Let's begin with the surface the binder covers. Our target is a Pseudomonadota outer membrane protein chaperone, and the site spans several helices, a short strand and nearby loops, mixing hydrophobic and charged side chains. Everything we say about structures and binding comes from computation, with nothing measured.

Here is the target: MAAQKKLEREFAARQQDLQKLAKQARDLQSQLDKDGVTMSDSERKNKERELGNHSRELQRKEREFREDLNLRRNEELGQIQERARKTIQDIARSEKFDLIVEQAVFVDSKIDITDRVMKALGGK

And here is the starting minibinder, our first running best: MSEKEELKASARMATFGMTPEEAEETYAKVPKGIVVPNPGSKSGFKKVALVDEKKFARLLYDLAQ

Computed backbone of the complex, before any changes:
């Protein structure tokens, strides 16, 4: 199995775990709102501490997830960009293009080879 | 795993959790490439092409779906 597909599943699982942790924090807050009037001061303060600890852990895990995801997304994009660069250079040499540009104010659509480059990469 | 399937998996990871607009904004960039004439050209830039960076980013996002 390709390493990228395994990583995608791992990030999807981490995202689900974060959603689960976020739900648990909301449920703890709801219990405090619902039952706080009937709790002893000791019970209420313990629940508030538990929620605070849970929230800090959730924030830490959310930051770690975002940092890891950004790093991996940039690595994958860099590999795709390098393959695209090589593919474009191969097309330019074999078809004798003098110039291939990446931005223009206007071009005739017949000189747009974007779909051809994507197909050569194995996309479409 | 084929090159096509590897590209699709990489695209899914590269665009994970993004909207199409976020992918376009994040991955369409001003070109930093060097204009290199084809060695066989004798009259300057007669044969030119465009690889549209915004279109490329959208195609990559579409592949990931």

Edited positions always belong to the binder, and the residues they touch belong to the target.

## Candidate 1

We start in the binder's second helix with Y27→I and K29→Q. Y27 rests on L77, while K29 has no lasting partner. With these edits, the binder is expected to bind more tightly. I27 still meets L77, Q29 stays free, and binder V30 and K32 gain contacts along a target helix. Perhaps the region seats better, though neither edit is isolated. We keep both.

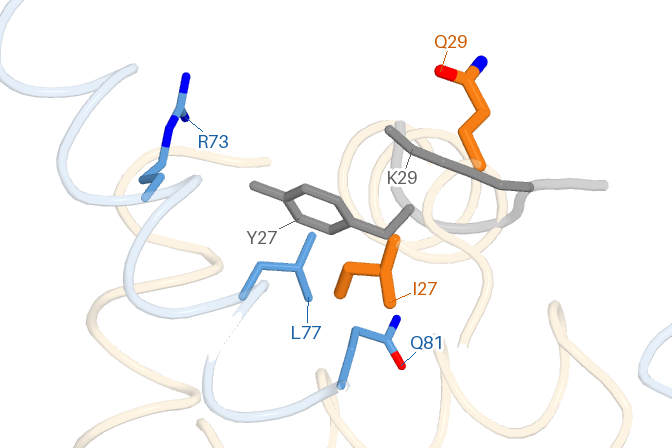
Y27→I and K29→Q near target R73, L77 and Q81, with old side chains gray, new ones orange and target residues blue. These views use one predicted model apiece and draw its polar contacts as dashes; the text goes by what most predictions agree on, which may be fewer bonds.

## Candidate 2

Next come T26→M and L50→Y. T26 grazes L77; L50, on the binder's strand, lies against V101, E102, Q103, V107 and D112. Predicted binding stays level with the running best. M26 packs against L77, and Y50 trades Q103 for I111 while keeping its backbone hydrogen bonds, so there seems to be room for a ring. We keep neither.

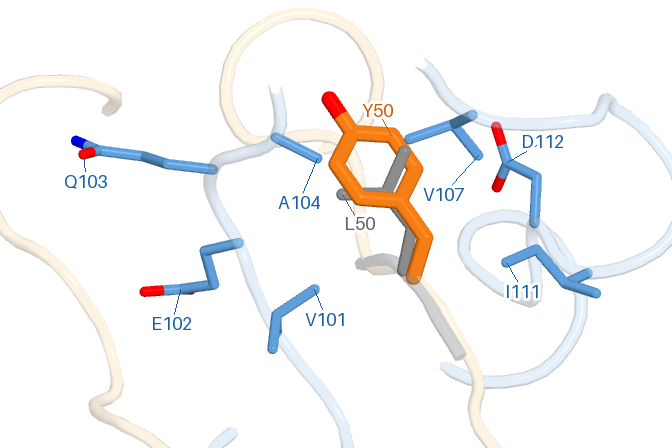
L50→Y beside target V101, V107 and I111.

## Candidate 3

Now L50→Y is paired with A14→R, in the first helix, where alanine sits against E76 and L77. The pair severely compromises predicted affinity, and we drop it. No reliable pose emerges. Since Y50 was tolerated before, suspicion falls on arginine, probably too bulky for this spot.

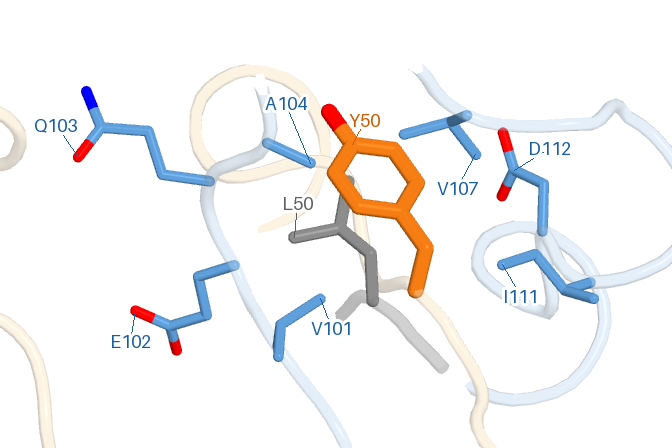
L50→Y with target V101, Q103 and D112.

## Candidate 4

Take E3→R and F56→M. E3 touches G123, and F56, in the third helix, packs against A84, M118 and L121. In the prediction, these edits hurt binding badly, so both go. R3 finds no stable partner, and M56 shifts to T114 and V117. Losing the ring from its hydrophobic patch is a plausible cause, though R3 may contribute.

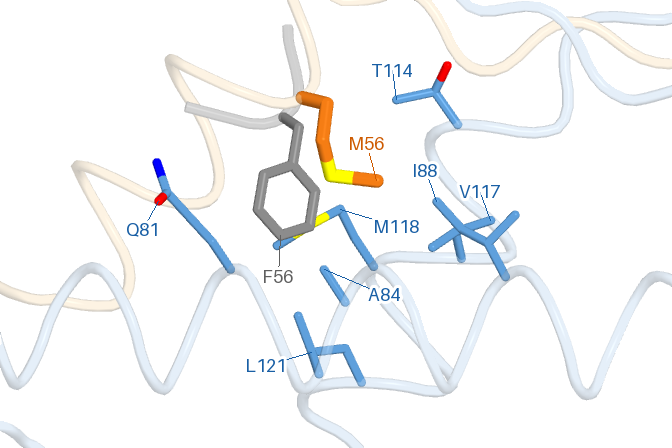
F56→M among target A84, V117, M118 and L121.

## Candidate 5

Here we have P31→L and L50→I. P31, in the second helix, brushes E102, and L50 occupies its site by V101 and V107. With this pair, the binder is expected to bind more tightly. L31 only skims A84, I88 and E102; I50 meets Q103, V107 and I111. Isoleucine suits strands and leucine suits helices, but the contacts don't settle which matters. Both carry forward.

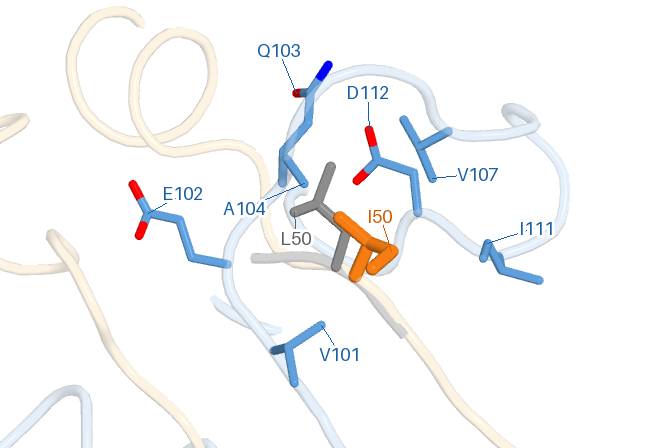
L50→I beside target Q103, V107 and I111.

## Candidate 6

We move to the long loop for I34→F and P37→I. I34 touches R85 and E102, bonding to the latter's backbone; P37 hardly reaches D98 and L99. Binding is expected to increase relative to the running best. F34 lies against R85 and I88, while I37 remains peripheral. The ring may cover that surface better, or removing proline may relax the loop. We keep both.

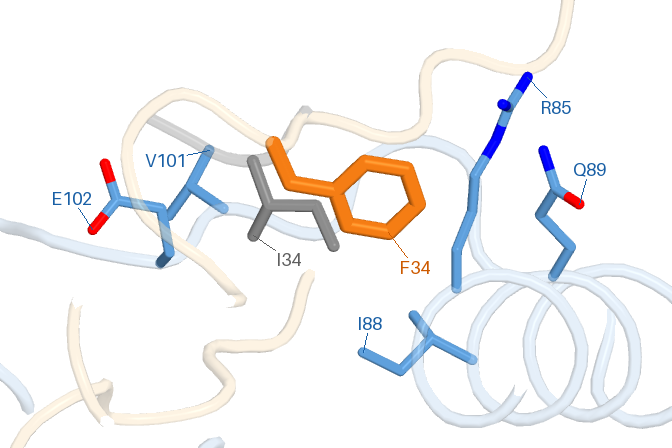
I34→F near target R85, I88 and E102.

## Candidate 7

Consider F56→I and L59→V. F56 contacts A84, M118 and L121, and L59 contacts D115 and M118. These edits compromise predicted affinity and are set aside. I56 reaches only V117, and V59 only M118. Smaller, beta-branched side chains probably underfill the patch, and they also favor helices less.

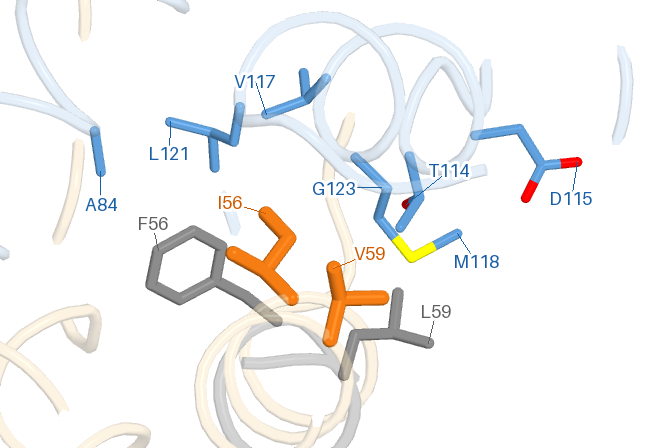
F56→I and L59→V facing target V117, M118 and L121.

## Candidate 8

Now K47→L and E53→R. K47 packs on F97 and hydrogen-bonds to the E95 backbone and to D98; E53 sits near the like-charged E102. The modelled changes neither help nor hurt binding. L47 loses the E95 bond, while R53 forms a salt bridge with E102. These effects may cancel, or both may be small. The running best stands.

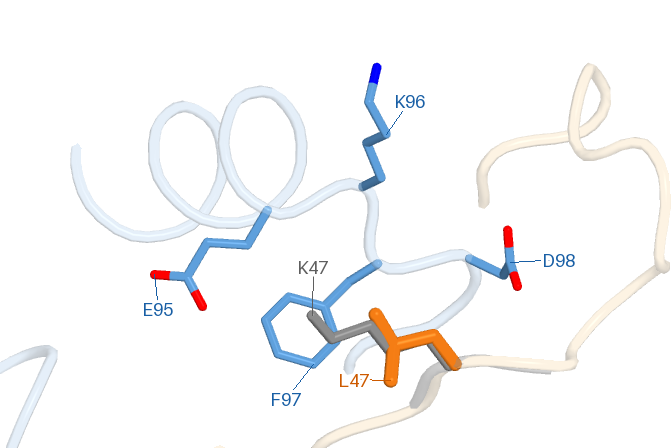
K47→L beside target E95, F97 and D98.

## Candidate 9

Next are F34→L and I50→L. F34 covers R85 and I88, and I50 lies among V101, V107, I111 and their neighbors. With two leucines, the binder is expected to bind just as tightly. L34 keeps R85, and L50 loses side-chain contact with I111 but retains its backbone bonds. Both sites seem accommodating, and we keep neither edit.

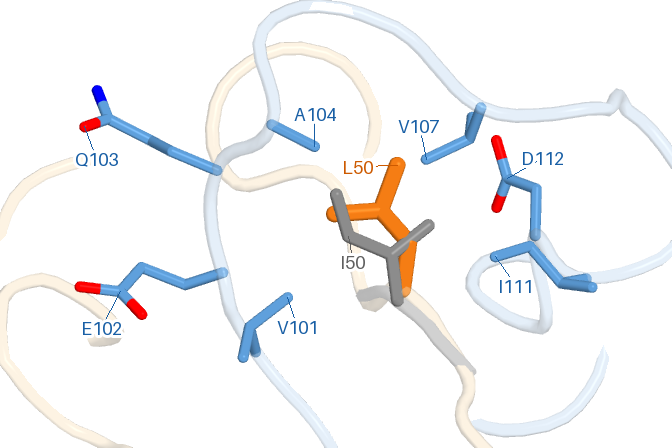
I50→L beside target V101, V107 and I111.

## Candidate 10

D52→E and E53→D swap two acids. D52 sits near D112 and bonds through its backbone to T114; E53 neighbors E102. Binding is expected to stay level with the running best. D53 adds a backbone bond to E102, but both like-charge pairings persist, which may explain the tie. We move on without them.

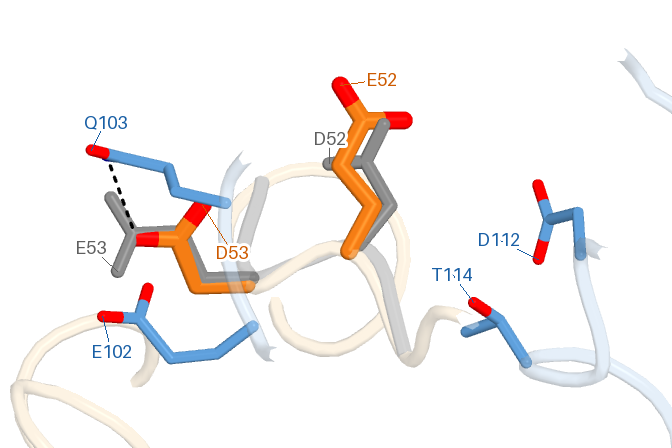
D52→E and E53→D near target E102, D112 and T114.

## Candidate 11

We pair F34→L with L60→M. F34 meets R85 and I88; L60, in the third helix, meets I80 and M118. These edits spare predicted affinity without improving it. L34 touches I88 and E102, and M60 retains leucine's partners, apparently an adequate hydrophobic substitute. Neither carries forward.

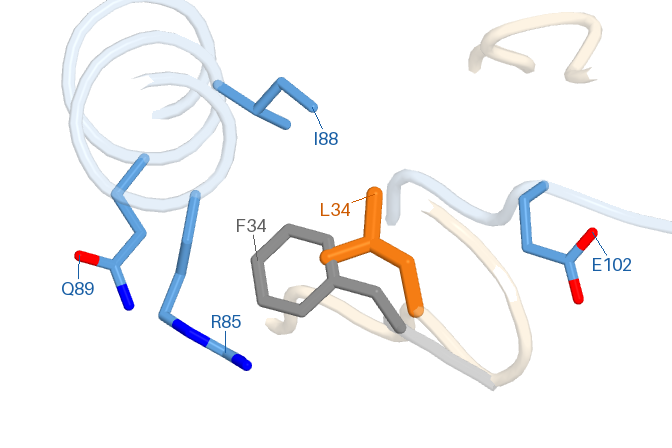
F34→L near target R85, I88 and E102.

## Candidate 12

Now E3→M and V35→T. E3 bonds to R83 through its backbone, and the loop's V35 skims L99 through V101. The computed effect is neither help nor harm. M3 keeps that bond, which needs no particular side chain, and adds G123; T35 stays marginal. The running best is unchanged.

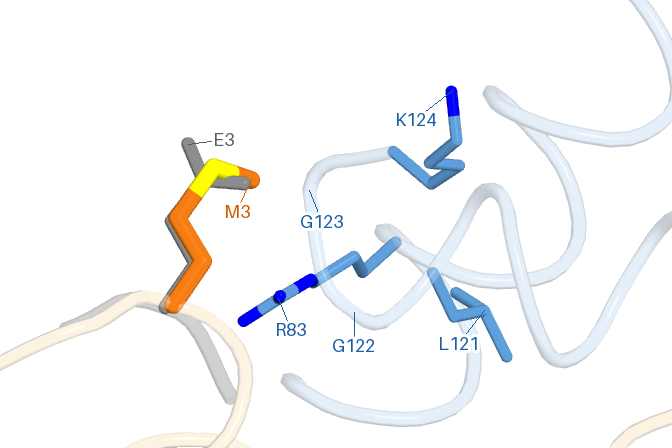
E3→M near target R83 and G123.

## Candidate 13

Take F45→Y and D52→E. The loop residue F45 rests on D98 and L99, while D52 neighbors D112 and bonds to T114. With these edits, the binder is expected to bind just as tightly. Y45 keeps the same partners; E52 retains T114 and avoids D112. Easing that repulsion seems to bring little, and we keep neither.

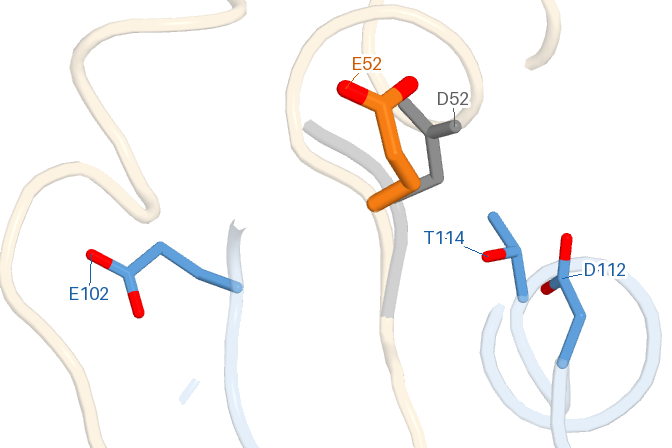
D52→E near target D112 and T114.

## Candidate 14

Here are E6→W and F34→A. E6, in the first helix, scarcely touches Q4 and R83; F34 packs against R85 and I88. Predicted binding stays level with the running best. W6 spreads across Q79, I80 and R83, while A34 nearly loses contact. Either tryptophan compensates or the ring at 34 is dispensable. Neither edit stays.

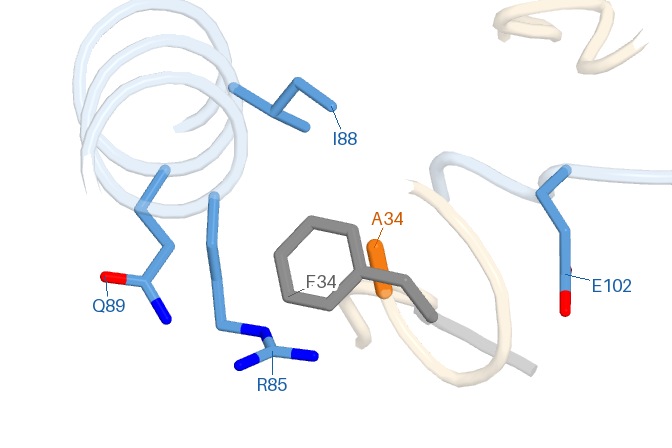
F34→A near target R85 and I88.

## Candidate 15

Next, A9→L and I50→V. A9, in the first helix, touches Q4, and I50 fills its broad site around V107. The pair spares predicted affinity. L9 still meets Q4; V50 packs only on V107 but keeps its backbone bonds to I111 and I113. Those bonds may matter more than side-chain size. We keep the running best.

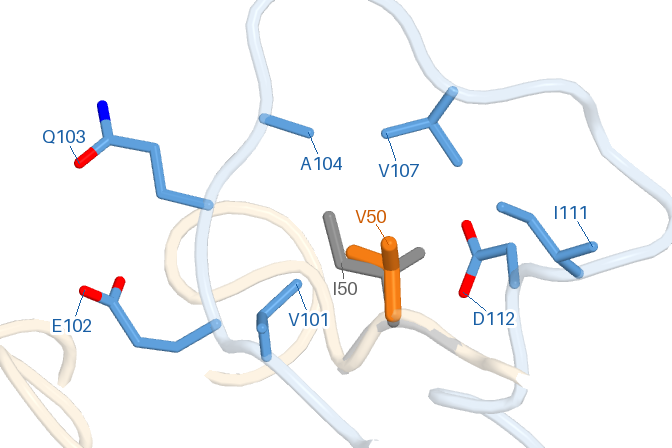
I50→V beside target V107 and I111.

## Candidate 16

Consider N38→G and V51→A. In the loop, N38 hydrogen-bonds to the F97 and D98 backbones. V51, just past the strand, packs among I88, I113, T114 and V117 and bonds to V101's backbone. These edits hurt predicted binding severely and are discarded. Both new residues make only glancing contact. Lost packing and lost hydrogen bonds probably explain it, in unknown proportions.

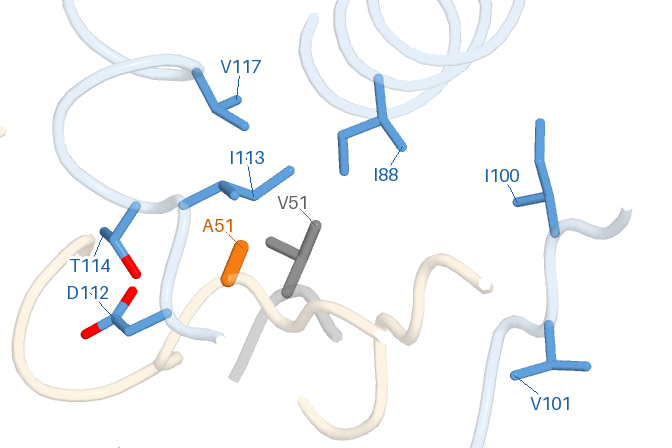
V51→A among target I88, I113, T114 and V117.

## Candidate 17

Now V30→K and I37→R. V30 packs against I80 and Q81, while I37 just brushes D98 and L99. With these edits, the binder is expected to bind less tightly. K30 leaves valine's partners for L77 and a hydrogen bond to N74; R37 stays peripheral. A long, charged side chain probably fits valine's site poorly, though the edits aren't separated. We keep neither.

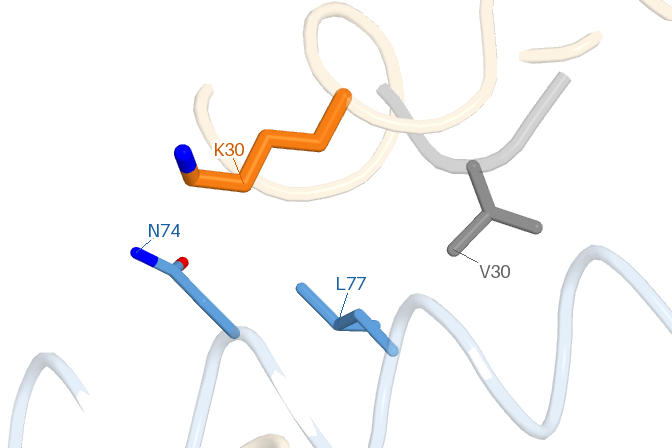
V30→K near target N74 and L77, with the old binder laid onto the new pose.

## What this target wants

The overall best is candidate 6, carrying Y27→I, K29→Q, P31→L, L50→I, I34→F and P37→I. It has a confidently modelled interface and is predicted to bind far better than the start.

Its sequence is: MSEKEELKASARMATFGMTPEEAEETIAQVLKGFVVINPGSKSGFKKVAIVDEKKFARLLYDLAQ

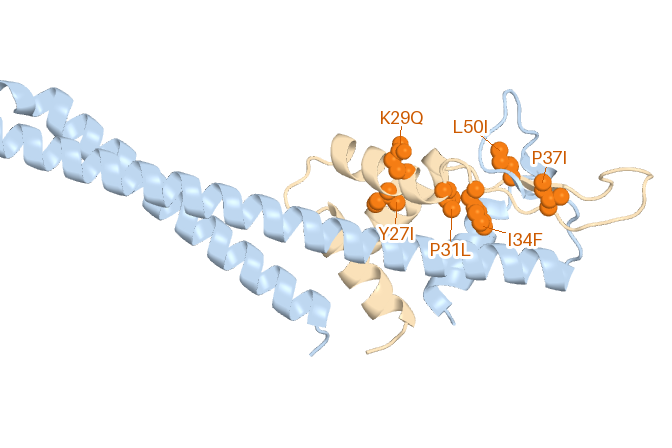
The whole final complex, with the target pale blue, the binder pale orange and side chains that differ from the start as orange spheres.

The predictions favor a binder whose backbone, around positions 47 to 51, pairs with target D98 through V101 and with I111 and I113. They favor hydrophobic packing alongside it: binder V51 against target I88 and V117, and binder F56, L59 and L60 around target M118. Binder M13 and F16 cover target F11 and its neighbors, though neither was varied.

Since edits came in pairs, the finer advice is inference. On the binder, keep 14 small, 30 compact and nonpolar, 38 able to hydrogen-bond, and 56 large and aromatic. Position 50 accepts several hydrophobic side chains, 34 appears flexible, and adjusting the acids at 52 and 53 brings no predicted gain. Above all, the predictions argue against crowding 14 with a long, charged residue or stripping away the packing at 51 and 56.